The target was the TLDc domain-containing protein from the DPANN group.

Target sequence: MTLNFTETLPDALRSIRHTGEYYEFIVHEKEMPLQDPMLNMMITQYGNSKWNVVDLLNAQYSTVLPEKFDLYNWLHYNDNDEVAYFLNEVGSNTLTHSEFKAPHAFRIWLGTNGFIIGVQQNGKGFNAKEVDEKQIKSNEGAAFTFFRNCRSTIFFDNVQETRIVFMEYRFYNV

Starting minibinder sequence: MTLYEKFMEMAKDYMERRGGKLDEDKAREAQKEEAKYHGLEDPGEEVSDSPDDEEIRRKISDLVVAVIKKLEA

In silico complex, binder last:
């Protein structure tokens, strides 16, 4: 089951054979003191952070991945790139469920059998199971449709009040 | 091909994949507002598909996503 309401970060870390390497890319400052200049910086930082994650993963896993992750190719050529989708669509959808235009941070755990991407928001969180159920009934919600159909495992820090959505990408699915 | 033309091509393709149709007038207006946040202030600038323009390539990708999400809000 790709969408997983019971998986935990410790279990996911074991599944990817976590090496202890962890990275975070902070997208925006918690204290948004003013209007337009800080908004410009946040939008620029959001874009840069997505590409920093892509660059990290491509550099770390160059010998394992047959193709590079690429946000432009996913967008322009409709590539089946789950990482690109997760960074672009899940990051943007945290804005829909929060008061901010970008997530707070991207968090990356590296392993020998895969990696974990966490997309964290600052907002009040959401009930992931309720959102999933509502979107099934209304036949809406591209992000949760992706979660149900992707090959990676999608899980949450707290299903009842989610502030981090995780993707567990494994090189070898057992 | 100009920056604007590349933006419109990618935005149309993205919307069609999502089962919708791009409102080109609204996209053009939103693009003007958003482009400055992405460092793409000259819509008539010629753009290349060459890897040597990696900075521009990345900024166009981010701009398309930002505009479409704005139009959907």
């Amino acid at each position: 089951m790709t969408l997983n309401f019971t998986e935990t970060l410790p279990d996911a870390l074991r599944s990817i054979r976590h090496t202890g390497e962890y990275y975070e890319f902070i997208v925006h400052e918690k204290e948004m003191p003013l209007q337009d200049p800080m908004l410009n910086m946040m939008i620029t930082q959001y874009g840069n952070s997505k590409w920093n994650v892509v660059d990290l993963l491509n550099a770390q896993y160059s010998t394992v991945l047959p193709e590079k992750f690429d946000l432009y190719n996913w967008l322009h050529y409709n590539d089946n790139d789950e990482v690109a989708y997760f960074l672009n669509e899940v990051g943007s959808n945290t804005l829909t469920h929060s008061e901010f235009k970008a997530p707070h941070a991207f968090r990356i755990w590296l392993g020998t059998n895969g990696f974990i991407i966490g997309v964290q928001q600052n907002g009040k969180g959401f009930n992931a199971k309720e959102v999933d159920e509502k979107q099934i009934k209304s036949n809406e919600g591209a992000a949760f449709t992706f979660f149900r159909n992707c090959r990676s495992t999608i899980f949450f820090d707290n299903v009842q009040e989610t502030r981090i959505v995780f993707m567990e990408y494994r090189f070898y699915n057992v | 091909m100009t920056l604007y033309e590349k933006f419109m091509e990618m935005a149309k393709d993205y919307m069609e994949r999502r089962g919708g149709k791009l409102d080109e007038d609204k996209a053009r207006e939103a693009q003007k507002e958003e482009a400055k946040y992405h460092g793409l202030e000259d819509p008539g600038e010629e753009v290349s598909d060459s890897p040597d323009d990696e900075e521009i390539r990345r900024k166009i990708s981010d701009l398309v996503v930002a505009v479409i999400k704005k139009l959907e809000a």

Nothing was measured in a lab: all structures and effects on binding are a model's predictions.

## Design 1: M10I/D62G

The binder's M10, in helix 1, rested against target Y72, L75 and H76. Its D62, in helix 3, touched target G47, formed a salt bridge with K50 and hydrogen-bonded to W51. With M10I/D62G, the modelled interaction got far weaker, and the starting sequence remained the working design.

Isoleucine kept the same neighbours, but glycine made no lasting target contact. Losing the side chain at 62, along with glycine's tendency to loosen helices, was the likelier cause.

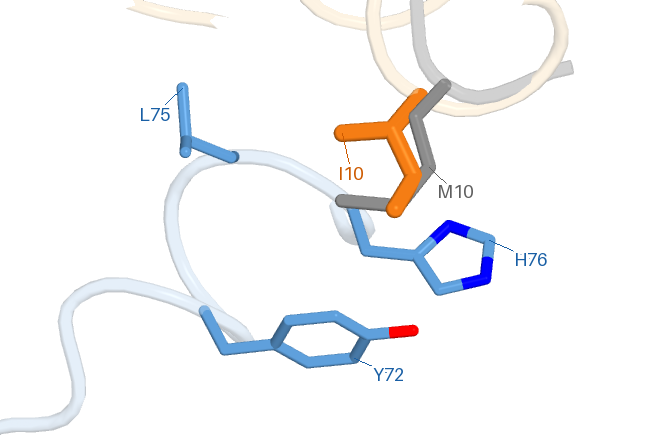
M10I beside target Y72, L75 and H76, with the old side chain gray, the new one orange and target residues blue. These views use one predicted model apiece and draw its polar contacts as dashes; some don't hold up in repeat predictions, and the text doesn't count them.

## Design 2: R57V/K69R

In binder helix 3, R57 paired with target D70, lay against Y72 and hydrogen-bonded to N73, while K69 paired with target E89 and touched S92. R57V/K69R scored below the working design and was dropped.

Valine retained only target Y72. Arginine at 69 kept the salt bridge and added hydrogen bonds to target S92 and the N88 backbone, so extra polar contacts did not guarantee a gain. Either replacement could have been responsible.

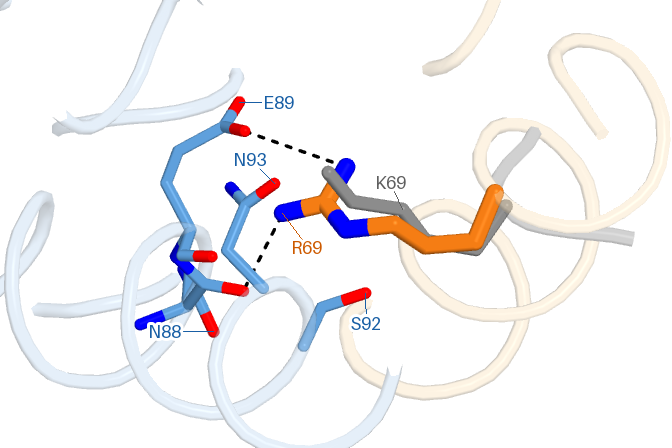
K69R with target N88, E89, S92 and N93.

## Design 3: Y14R/E45K

Binder Y14, in helix 1, sat against target W74 and L75 and hydrogen-bonded to E89. The binder's loop residue E45 had no regular target partner. Y14R/E45K was expected to leave affinity about the same and was not kept.

Arginine preserved the packing and formed a salt bridge with target E89, plausibly filling both of tyrosine's roles. The new lysine stayed out of the interface.

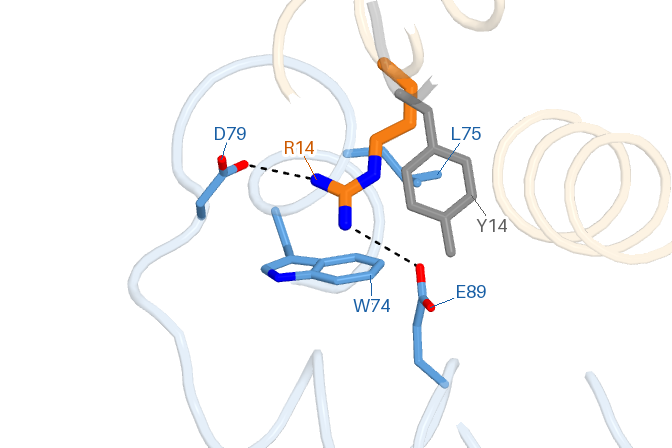
Y14R with target W74, L75, D79 and E89.

## Design 4: E9A/Y37L

Binder E9, in helix 1, leaned on target H76. Binder Y37, in helix 2, touched target N40 and I43 and made a backbone hydrogen bond to T44. E9A/Y37L scored about level with the working design, which stayed in place.

Alanine gave up target H76, while leucine met target L39 and I43 and made a backbone hydrogen bond to N40. Neither original side chain appeared essential here.

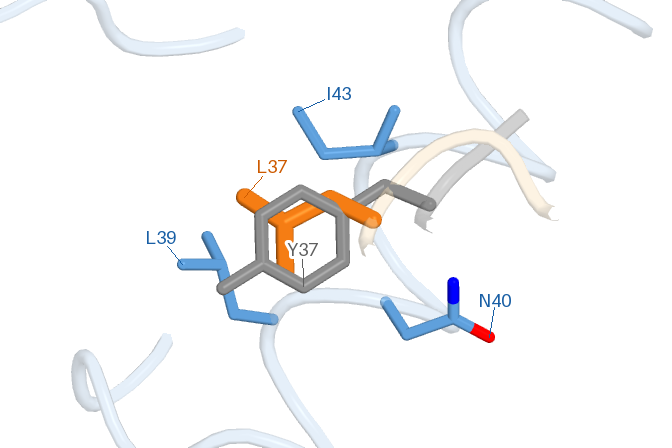
Y37L near target L39, N40 and I43.

## Design 5: R57P/R58L

This pair replaced adjacent arginines in binder helix 3. R57 contacted target D70, Y72 and N73, and R58 lay against target W51 while forming a salt bridge with D55. R57P/R58L was expected to reduce affinity sharply and was discarded.

The model could not place the binder reliably, leaving its new contacts unknown. Proline may have disturbed the helix, and both charges facing the target's aspartates were gone.

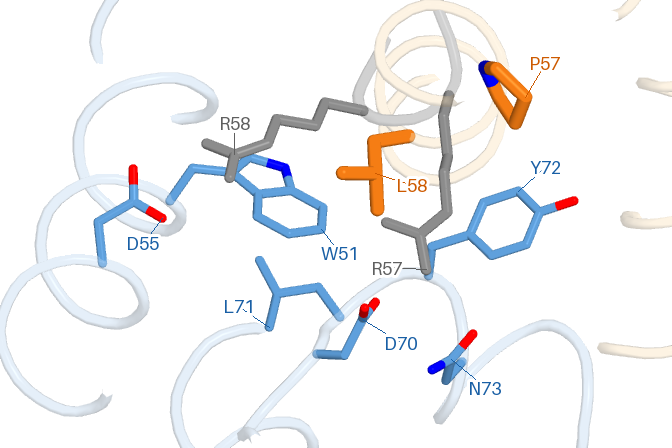
R57P/R58L overlaid on the earlier pose, with target W51, D55, D70, Y72 and N73.

## Design 6: R17F/R57L

Binder R17, in helix 1, hydrogen-bonded to the backbone of target W74 and L75 and touched L75 and N78. Binder R57 engaged target D70, Y72 and N73. R17F/R57L scored far below the working design and was set aside.

Phenylalanine settled against target W74, N78 and Y85, and leucine kept only target Y72. Neither side chain can form hydrogen bonds, and the new packing probably failed to make up for those lost.

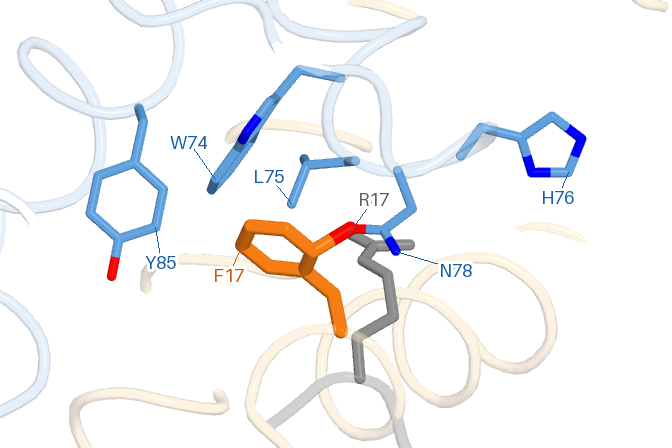
R17F among target W74, L75, H76, N78 and Y85.

## Design 7: E9Y/H38V

Binder E9 rested on target H76, whereas binder H38, in helix 2, only grazed target I43. E9Y/H38V was expected to hurt binding, so neither replacement went forward.

Tyrosine hardly reached target H76, and valine had no persistent partner. Losing the H76 contact had been tolerated in design 4, so the contacts did not readily explain this result.

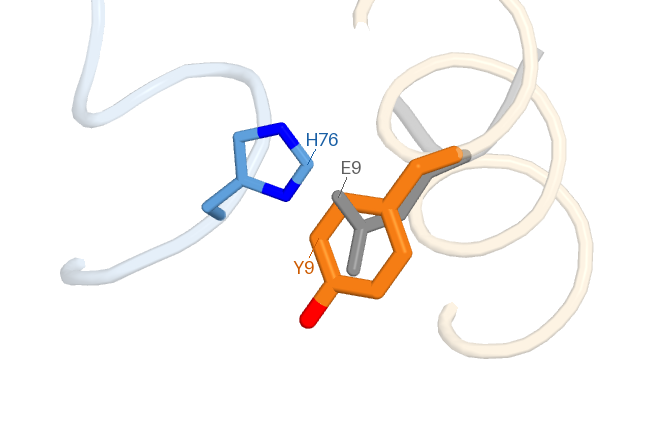
E9Y beside target H76.

## Design 8: E55I/D62F

In binder helix 3, E55 had no stable target contact, while D62 met target G47, K50 and W51. E55I/D62F made the modelled interaction much weaker and was dropped.

No dependable bound arrangement emerged. A rigid aromatic ring may have been too bulky against the target helix at G47, although an effect from position 55 could not be excluded.

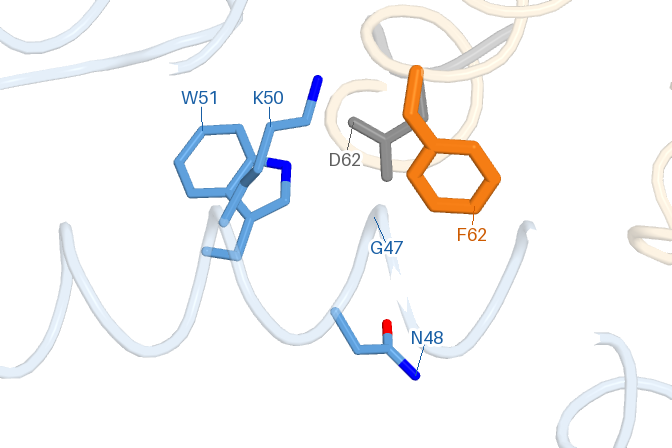
D62F with target G47, N48, K50 and W51.

## Design 9: H38Y/K69I

Binder H38 brushed target I43, and binder K69 formed a salt bridge with target E89 while touching S92. H38Y/K69I was expected to enhance affinity and became the working design.

Isoleucine nestled against target I43, Y46 and S92, while tyrosine only skimmed target I43 and T44. Binder K70 gained contacts with target N40 and I43, and binder Y37 lost those with target I43 and T44. Covering the hydrophobic patch at I43 and Y46 may have outweighed the lost salt bridge, though neither replacement was tried alone.

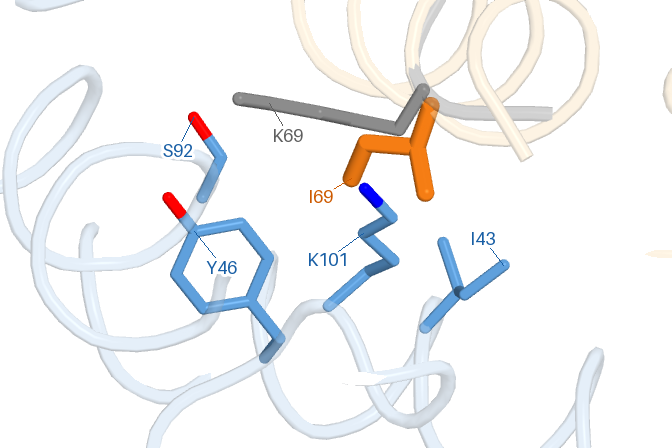
K69I with target I43, Y46, S92 and K101, the old binder overlaid on the new pose.

## Design 10: Y37E/R58L

Binder Y37 now touched and hydrogen-bonded to target N40, and binder R58 still held target W51 and D55. Y37E/R58L scored far below the new working design and was not adopted.

The binder's placement was too uncertain to read contacts from. R58L was shared with design 5, hinting that the trouble there went beyond proline.

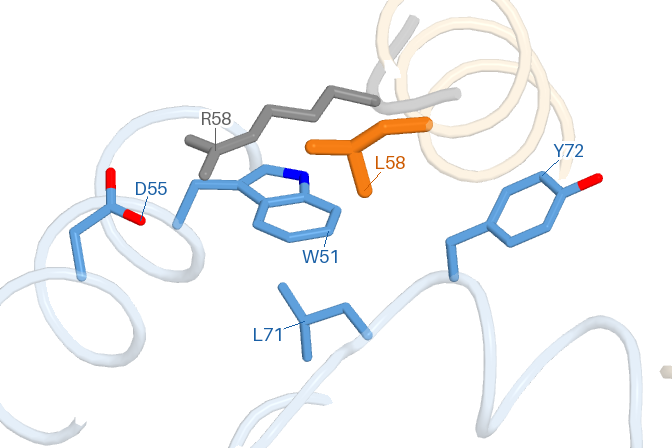
R58L superimposed on the earlier pose, near target W51, D55, L71 and Y72.

## Design 11: Y37R/R57E

Y37R/R57E put a positive charge where binder Y37 met target N40, and reversed the charge where binder R57 met target D70, Y72 and N73. The modelled interaction was essentially unchanged, and the working design stood.

Arginine still touched target N40, and glutamate kept only target Y72. Unless Y37R compensated, the salt bridge to target D70 was dispensable, a reason not to blame position 57 alone for designs 2 and 6.

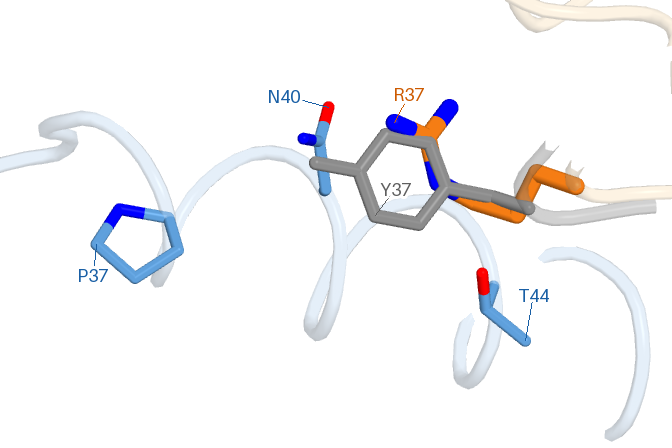
Y37R near target P37, N40 and T44.

## Design 12: R18N/R58L

Binder R18, in helix 1, formed a salt bridge with target E89, and binder R58 engaged target W51 and D55. R18N/R58L was expected to hurt binding badly and was discarded.

Again the model found no convincing placement. R58L had now fared this way with different companions, suggesting that leucine could not match arginine's combination of packing and charge pairing.

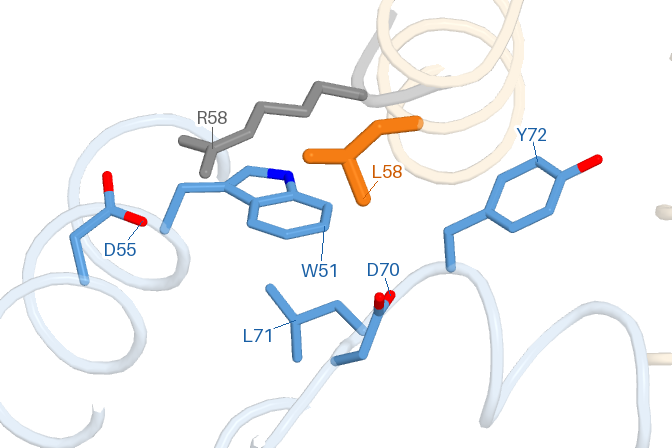
R58L laid over the earlier pose, with target W51, D55, D70, L71 and Y72.

## Design 13: D62M/V65M

In the working design's helix 3, D62 touched target G47 and hydrogen-bonded to W51, but no longer paired with K50. Binder V65 rested on target L75. With D62M/V65M the modelled interaction got stronger, and both replacements joined the working design.

Binder M62 lay along target G47, N48 and W51, and binder M65 kept target L75. Binder S61 gained a hydrogen bond to target W51, while target E89 gained packing from binder Y14 and lost its bridge to binder R18. Flexible methionine may have fitted a surface that glycine could not cover and phenylalanine could not follow, but the credit belonged to the pair.

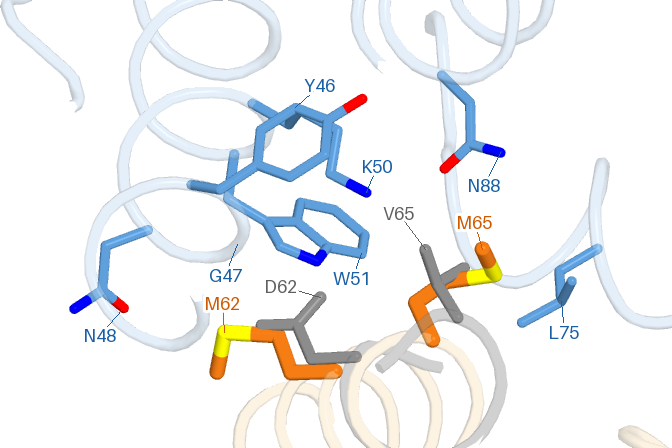
D62M/V65M with target G47, N48, W51, L75 and their neighbours.

## Design 14: E16K/S61W

Binder E16, in helix 1, lacked a consistent target partner. Binder S61, in helix 3, hydrogen-bonded to target W51 and touched Y72. E16K/S61W scored on a par with the working design and was not carried forward.

Lysine stayed unengaged, but tryptophan reached target G47, K50, W51, L71, Y72, L75 and N88 and hydrogen-bonded to the L71 backbone. Meanwhile, binder M62 traded target N48 and W51 for T44, so the ring's gains may have come at its neighbour's expense.

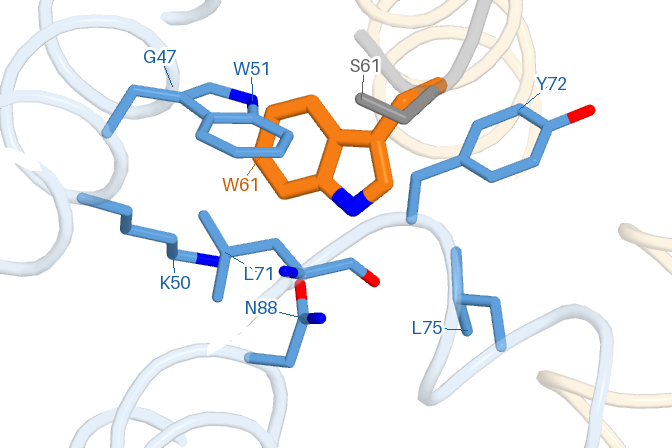
S61W among target G47, K50, W51, L71, Y72, L75 and N88.

## Design 15: Y37L/V64W

Binder Y37 contacted target N40, and binder V64, in helix 3, sat against target L75. Y37L/V64W was expected to reduce affinity greatly and was dropped.

Leucine lost touch with the target, and tryptophan met target W74 and L75. The binder shifted: its loop gained contacts with target Y72 and H76, but its M10 lost both residues and its K6 lost H76. Crowding by tryptophan seemed the likelier cause, since Y37L had been tolerated in design 4, albeit in a different background.

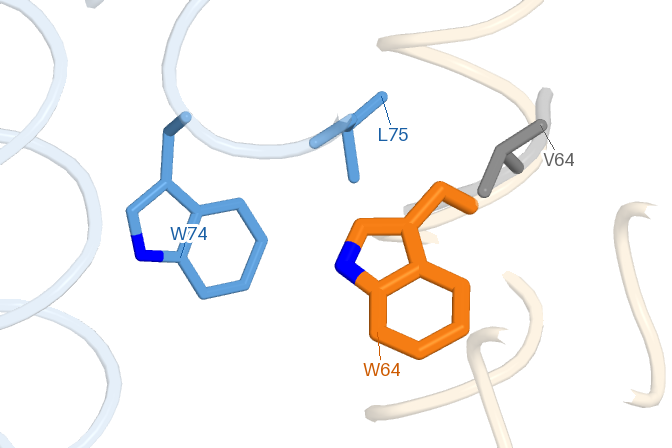
V64W beside target W74 and L75.

## What the predictions favor

The best overall was design 13, which carried H38Y/D62M/V65M/K69I. It scored far above the start, with a confidently predicted interface.

Final sequence: MTLYEKFMEMAKDYMERRGGKLDEDKAREAQKEEAKYYGLEDPGEEVSDSPDDEEIRRKISMLVMAVIIKLEA

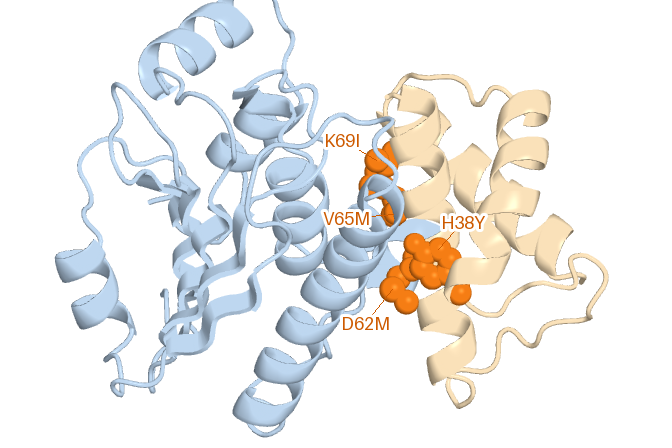
The final complex, with the target pale blue, the binder pale orange and side chains changed from the start as orange spheres.

The predictions favor a binder that covers target Y72, W74, L75 and H76. In helix 1, that means a hydrophobic side chain at 10, one at 14 that can both pack and bond to target E89, and probably a hydrogen-bond donor such as arginine at 17. In helix 3, they favor arginine at 58 against target W51 and D55, a compact residue at 64, methionines at 62 and 65, and isoleucine at 69 facing target I43 and Y46, tested together with tyrosine at 38.

Binder positions 9, 37, 57 and 61 accepted some replacements without a predicted gain. The choices to avoid appear to be leucine at 58, proline at 57, glycine or phenylalanine at 62, tryptophan at 64 and possibly phenylalanine at 17. Because replacements always came in pairs, each preference remains an inference, with the most consistent support for keeping the binder's R58.